# A nanobody against a Micromonospora helix-turn-helix protein

A lone tryptophan marks this site, on a helix that also presents alanine, valine and leucine, with polar residues around the margins. The target is a sigma factor-like helix-turn-helix DNA-binding protein from Micromonospora violae, possibly just one domain of it. Every structure and binding outcome here comes from computation rather than experiment.

Target sequence: MDQNLRVLRPDDTTELHVALLQALATLPVRDQAIVVLRHWEDQSVEAVASTLDISVSVVKMQNARALTKLRTLLGQDFVRI

Starting nanobody: QVQLQESGGGLVQAGGSLRLSCAASGSISNAYYLGWYRQAPGKLRELVAAIVSRAFESYADSVKGRFTISRDNAKNTVYLQMNSLKAEDTAVYYCNAALSDSSGKENYWGQGTQVTVSS

Numbering is sequential along each chain, without an antibody scheme. All mutations are in the nanobody, and each variant is built on and compared with the baseline, the best design so far.

## The CDR loops on the helical face

When tyrosine 33 to serine and serine 53 to glycine are introduced, the predicted complex is far weaker. In the baseline, Tyr33 of CDR1 lies against target Leu37, Thr51 and Leu52, while Ser53 of CDR2 hydrogen-bonds to target Glu41. Both mutations strip away contacting atoms, and the variant cannot be placed reliably.

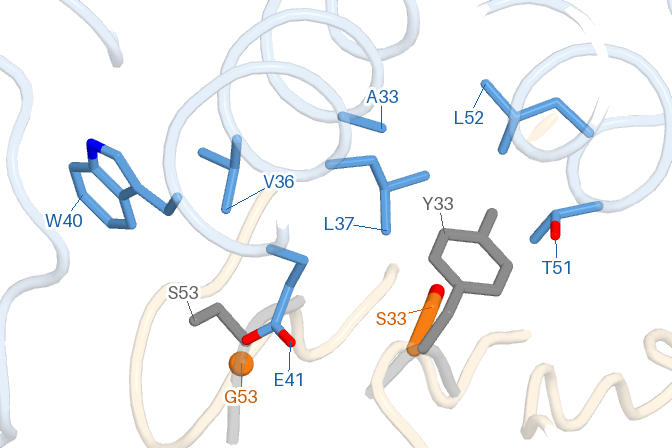
Tyrosine 33 to serine and serine 53 to glycine, overlaid on the baseline near target Leu37, Glu41, Thr51 and Leu52, with old side chains gray, new ones orange and target residues blue. Throughout, dashed lines are the polar contacts of just the one model drawn; only those that persist from model to model count as bonds in the text.

Should alanine 55 to valine and asparagine 96 to glycine be made, predicted recognition deteriorates sharply. Ala55 in CDR2 only grazes target Pro10, as Asn96 in CDR3 does target Thr51. Such faint contacts do not explain why no dependable complex emerges.

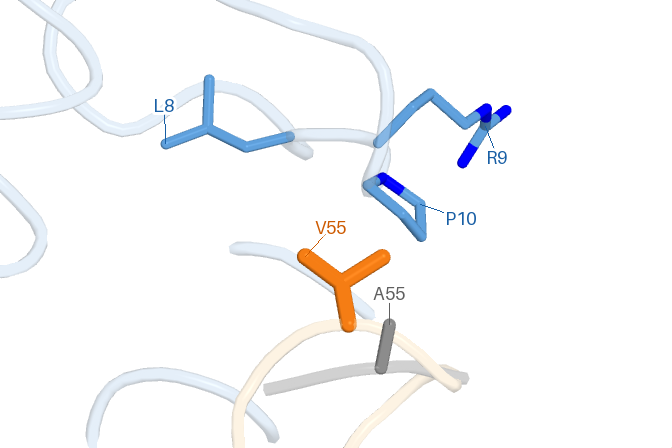
Alanine 55 to valine, overlaid on the baseline near target Leu8, Arg9 and Pro10.

Modelled binding after arginine 54 to glutamate and phenylalanine 56 to leucine is much poorer, with no settled orientation. In CDR2, Arg54 has no steady partner, but Phe56 nestles among target Leu21, Leu24, Val36 and Trp40. Leucine may fill that hydrophobic patch badly, though the charge reversal could also matter.

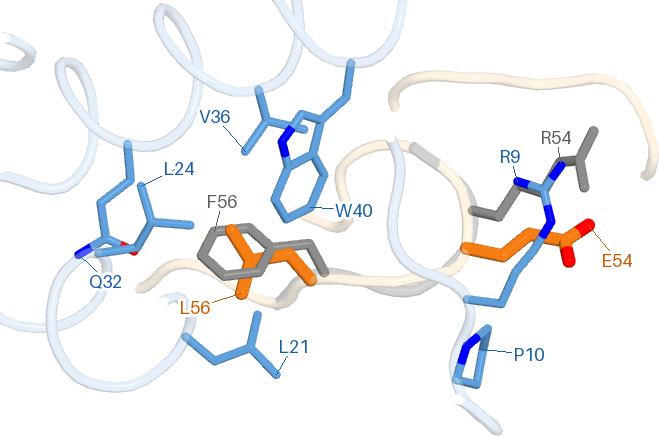
Arginine 54 to glutamate and phenylalanine 56 to leucine, overlaid on the baseline near target Arg9, Leu21, Leu24, Val36 and Trp40.

The variant with phenylalanine 56 to valine, serine 58 to arginine and alanine 98 to serine is predicted to be severely compromised. Its placement is uncertain. The ring is gone again, and a long arginine replaces the CDR2 serine that hydrogen-bonds to target Gln32 and the Val29 backbone. Ala98 in CDR3 merely brushes target Thr51.

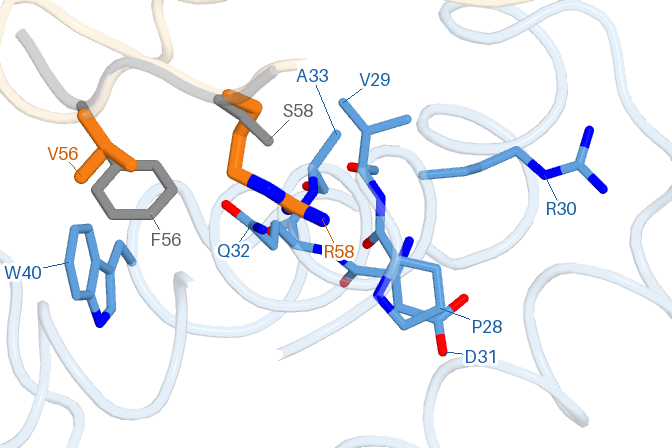
Phenylalanine 56 to valine and serine 58 to arginine, overlaid on the baseline near target Val29, Gln32 and Trp40.

When tyrosine 32 to arginine and tyrosine 33 to arginine are introduced, the computed complex is far weaker and poorly defined. Tyr32 rests against target Leu37, Glu41 and Gln43, so both CDR1 rings reach Leu37. Adjacent positive charges probably suit that partly nonpolar surface poorly.

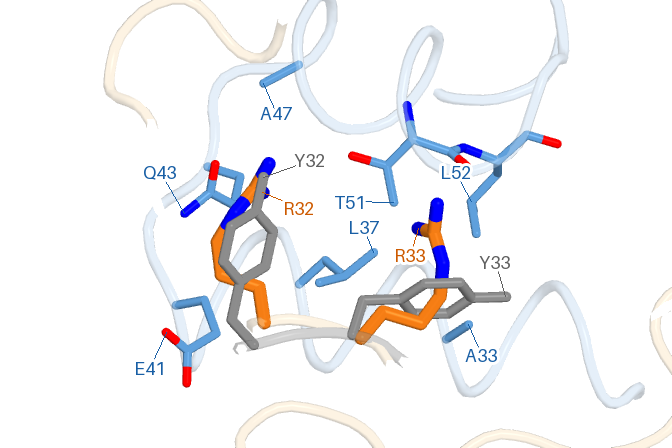
Tyrosine 32 to arginine and tyrosine 33 to arginine, overlaid on the baseline near target Leu37, Glu41, Gln43 and Leu52.

Should tyrosine 32 to arginine, serine 53 to glycine and phenylalanine 56 to tyrosine be made, predicted recognition improves. The nanobody shifts. Tyr56 keeps the hydrophobic contacts and adds a hydrogen bond to target Gln32, which Ser58 relinquishes. Arg32 hydrogen-bonds to target Gln43. Gly53 gives up the bond to target Glu41, but Arg54 forms a salt bridge there, while Tyr33 loses target Leu37 and Thr51.

The credit cannot be divided, and all three mutations enter the baseline. Arg32 and Gly53 each appeared earlier alongside a replacement of Tyr33, which casts suspicion on losing that ring.

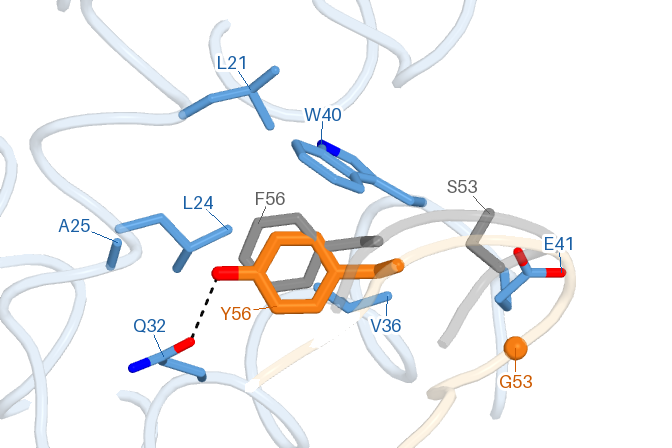
Phenylalanine 56 to tyrosine and serine 53 to glycine, with target Leu21, Leu24, Gln32, Val36, Trp40 and Glu41.

## The Ser50 to Asp53 edge and the neighbouring core

Predicted binding after asparagine 96 to arginine and asparagine 107 to lysine improves. In CDR3, Asn96 has no steady contact, whereas Arg96 hydrogen-bonds to the backbone of target Ser50 and Thr51. Lys107 bonds to target Ser50, replacing the asparagine's bond to the Thr51 backbone. Long, positive donors plausibly suit the exposed carbonyls at this helix end. Tyr33 regains target Thr51, Arg54 loses its salt bridge, and both mutations are carried forward.

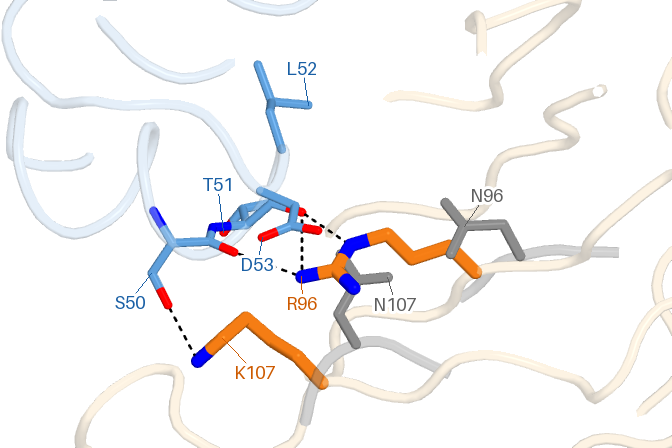
Asparagine 96 to arginine and asparagine 107 to lysine, with target Ser50 through Asp53.

The variant with tyrosine 33 to glycine and glutamate 57 to aspartate is expected to bind far worse. Either acid at CDR2 position 57 just skims target Gln32. The likelier cause is Gly33, which abandons target Leu52 and scarcely reaches Thr51. Lys107 also loses its bond to target Ser50.

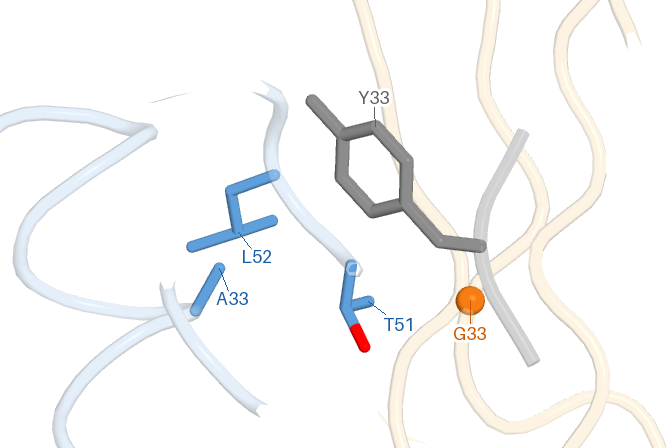
Tyrosine 33 to glycine, with target Ala33, Thr51 and Leu52.

When tyrosine 33 to tryptophan and arginine 96 to lysine are introduced, the modelled complex is weaker. Trp33 keeps the tyrosine's contacts and adds target Ala33, while Lys96 trades the backbone bonds for a salt bridge to target Asp53. Lys107 lets go of target Ser50, and framework Ala60 of target Val29, so the new contacts may come at the expense of overall fit.

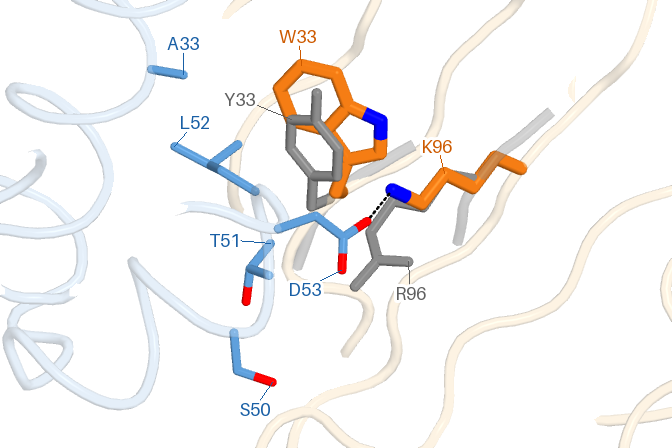
Tyrosine 33 to tryptophan and arginine 96 to lysine, with target Ala33, Thr51, Leu52 and Asp53.

Should tyrosine 56 to asparagine and tyrosine 59 to tryptophan be made, predicted recognition deteriorates greatly. The nanobody shifts, and Asn56 holds none of the ring's contacts, as might be expected of a small polar group facing a hydrophobic patch. CDR2 position 59 stays peripheral, close to target Gln32.

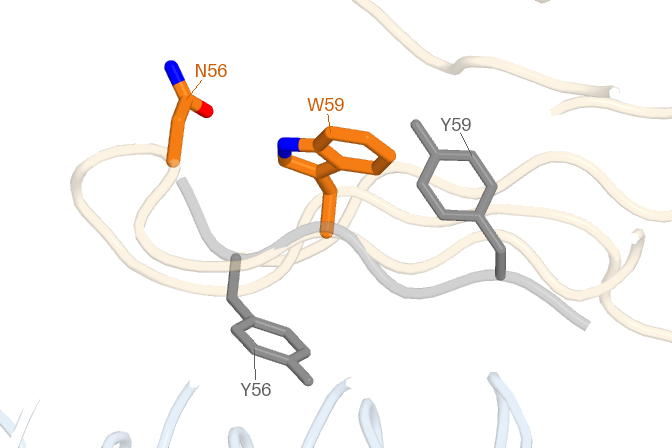
Tyrosine 56 to asparagine and tyrosine 59 to tryptophan, with the old binder overlaid on the new arrangement and no target residue near enough to draw.

Computed binding after tyrosine 59 to phenylalanine and arginine 96 to leucine remains comparable, and the baseline stays. Either ring at 59 only brushes target Val29 and Gln32. Leu96 loses the backbone bonds, but Lys107 moves to the backbone of target Ser50 and forms a salt bridge with Asp53, perhaps compensating.

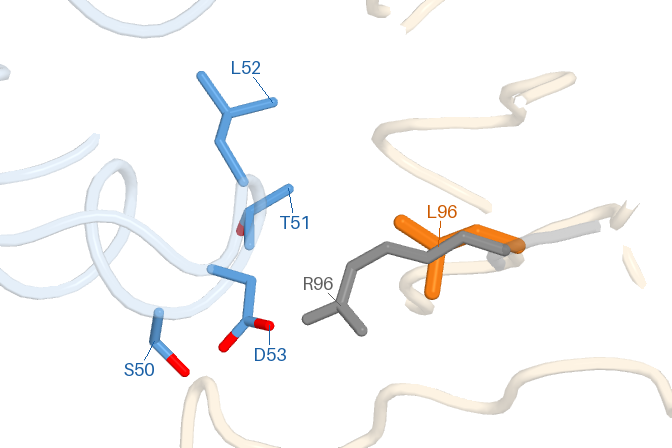
Arginine 96 to leucine, with target Ser50 through Asp53.

The variant with tyrosine 33 to serine and tyrosine 56 to phenylalanine is predicted to be a much poorer binder. It docks elsewhere, with Ser33 bonding to target Glu15 and Phe56 against target Ala19, Gln22, Ala23, Leu73 and Leu74. Phenylalanine occupied the original site in the starting design, so losing Tyr33 is the stronger suspect.

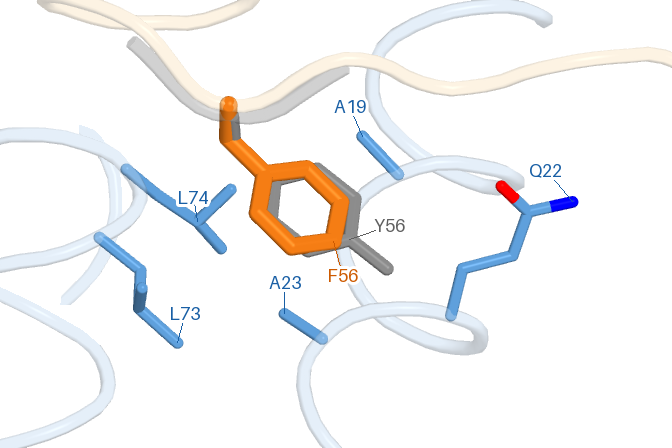
Tyrosine 56 to phenylalanine, with the old binder overlaid on the new arrangement near target Ala19, Gln22, Ala23, Leu73 and Leu74.

When tyrosine 59 to tryptophan and arginine 96 to glutamate are introduced, the predicted complex is weaker. Trp59 hardly meets target Val29, Glu96 finds no steady partner, and Lys107 loses its bond to target Ser50. A carboxylate cannot donate to backbone carbonyls and may be repelled by target Asp53.

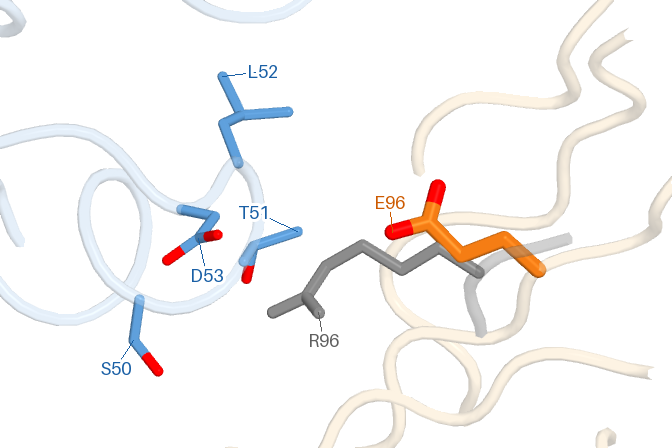
Arginine 96 to glutamate, with target Ser50 through Asp53.

## The Ala33, Val36 and Leu37 surface and its borders

Should valine 52 to leucine and tyrosine 56 to aspartate be made, modelled recognition deteriorates drastically, leaving no trustworthy complex. Val52 in CDR2 sits against target Ala33, Val36 and Leu37, where leucine might fit awkwardly. Putting a charge in place of the neighbouring ring is probably the greater cost.

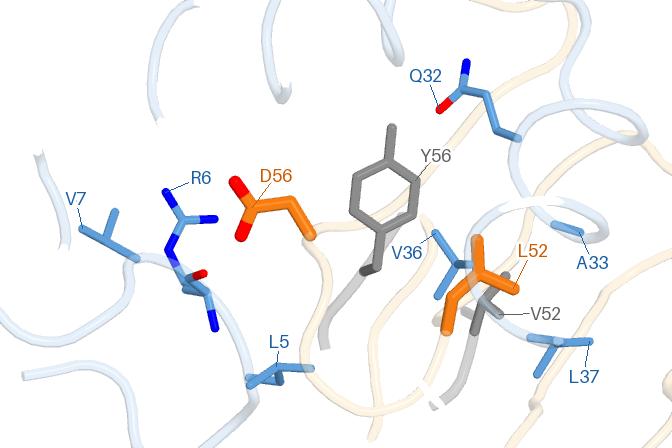
Valine 52 to leucine and tyrosine 56 to aspartate, with target Gln32, Ala33, Val36 and Leu37.

Predicted binding after valine 52 to isoleucine, arginine 96 to asparagine and lysine 107 to arginine deteriorates. Ile52 keeps valine's partners, and Arg107 engages the backbone of target Ser50 and the charge of Asp53. However, Asn96 makes no steady contact and Tyr33 slips off target Thr51, losses that may outweigh the salt bridge.

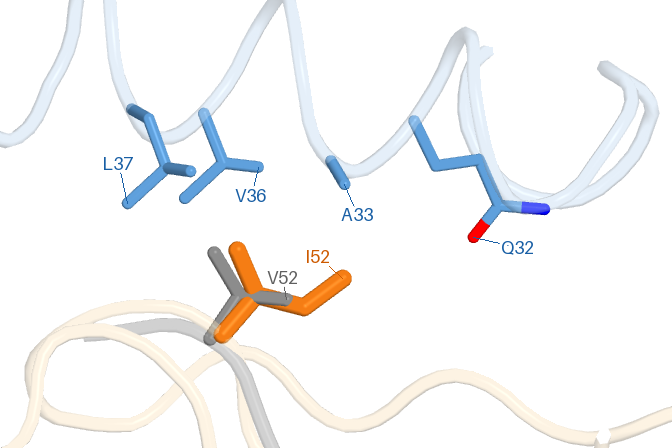
Valine 52 to isoleucine, with target Gln32, Ala33, Val36 and Leu37.

The variant with tyrosine 33 to leucine and valine 52 to isoleucine is computed to be a poorer binder. Ile52 again keeps the same partners, but Leu33 reaches target Thr51 without Leu52, suggesting it covers too little surface. Arg96 also exchanges its bond to the target Ser50 backbone for a salt bridge with Asp53.

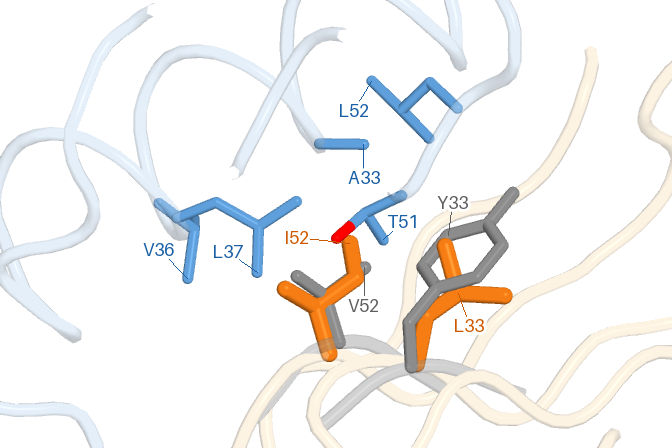
Tyrosine 33 to leucine and valine 52 to isoleucine, with target Ala33, Val36, Leu37, Thr51 and Leu52.

When valine 52 to isoleucine and tyrosine 56 to phenylalanine are introduced, the predicted complex is weaker. The hydrophobic contacts survive, but Phe56 cannot hydrogen-bond to target Gln32, and Ser58 takes over that partner. This hints that the tyrosine hydroxyl is useful, although Ile52 may contribute.

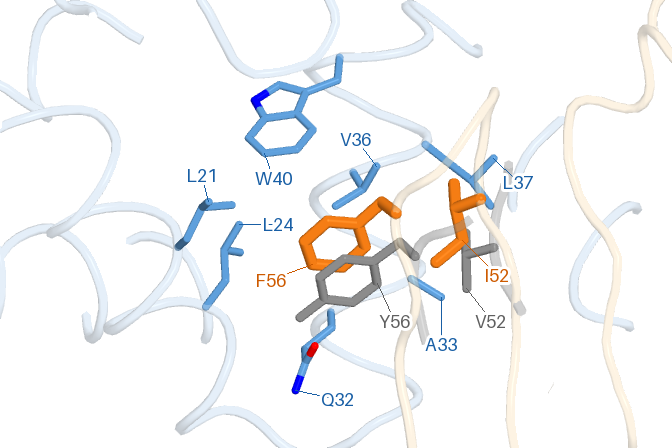
Valine 52 to isoleucine and tyrosine 56 to phenylalanine, with target Leu21, Leu24, Gln32, Val36, Leu37 and Trp40.

Should serine 29 to alanine and serine 58 to alanine be made, predicted recognition improves, and both join the baseline. CDR1 position 29 has no steady target contact either way, and Ala58 leans on target Gln32 just as serine does. Shedding a hydroxyl that no longer bonds to the target might help, but the contacts do not explain the gain.

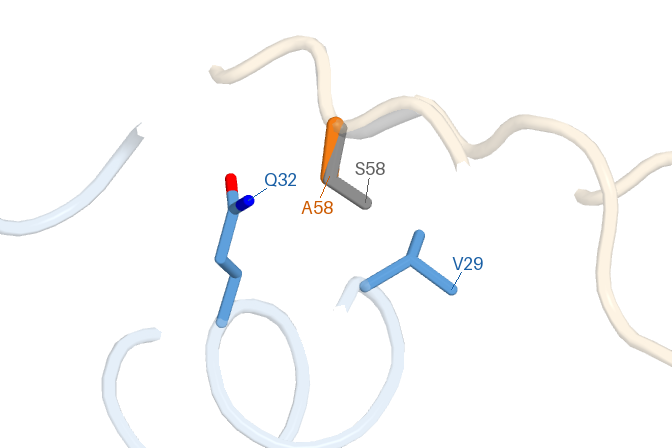
Serine 58 to alanine, with target Val29 and Gln32.

Modelled binding after valine 52 to isoleucine and lysine 107 to arginine remains comparable, so neither is retained. Ile52 meets the same residues as valine, and Arg107 hydrogen-bonds to target Thr51 as well as Ser50. Arg32 gains a salt bridge to target Glu41, while Tyr56 lies less closely against target Gln32. These conservative exchanges appear tolerated together.

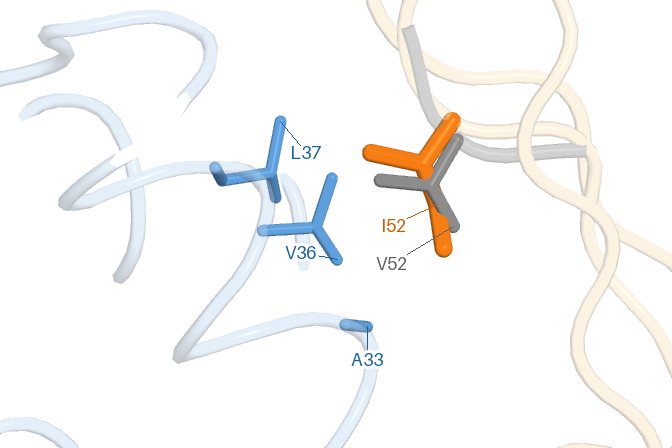
Valine 52 to isoleucine, with target Ala33, Val36 and Leu37.

## The whole interface

The best design carries Ala29, Arg32, Gly53, Tyr56, Ala58, Arg96 and Lys107. It is predicted to bind far better than the starting nanobody, with a confidently modelled interface.

Final nanobody: QVQLQESGGGLVQAGGSLRLSCAASGSIANARYLGWYRQAPGKLRELVAAIVGRAYEAYADSVKGRFTISRDNAKNTVYLQMNSLKAEDTAVYYCRAALSDSSGKEKYWGQGTQVTVSS

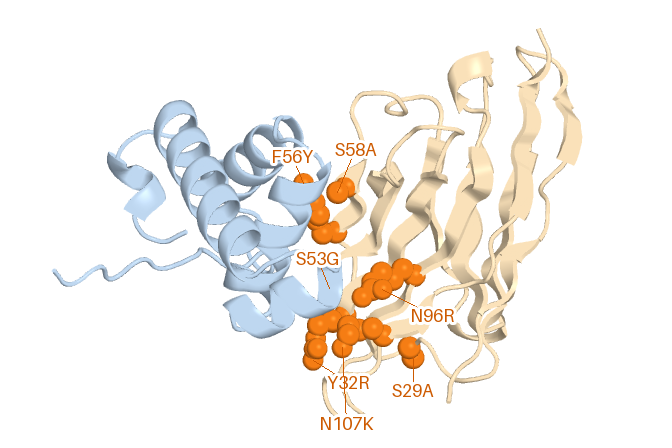
The final complex, with the target pale blue, the nanobody pale orange and side chains that differ from the start as orange spheres.

The predictions favor an aromatic ring at nanobody position 56 against target Leu21, Leu24, Val36 and Trp40, preferably tyrosine, which also bonds to Gln32. They favor tyrosine at 33 over target Thr51 and Leu52, and a compact branched side chain at 52 against target Ala33, Val36 and Leu37. Nanobody Ala58 sits by target Gln32, while framework Leu47 and Ala60 cover target Val29 and Lys64 bonds to the target Ala25 backbone.

At the margins, the models favor long hydrogen-bond donors: Arg32 toward target Gln43, and Arg96 with lysine or arginine at 107 toward target Ser50 and Thr51, although leucine at 96 is tolerated in one combination. They argue against replacing Tyr33, removing the ring at 56 or placing an acid at 96, and an extra salt bridge to target Glu41 or Asp53 is no guarantee of improvement. Because every variant combines mutations, each preference remains an inference.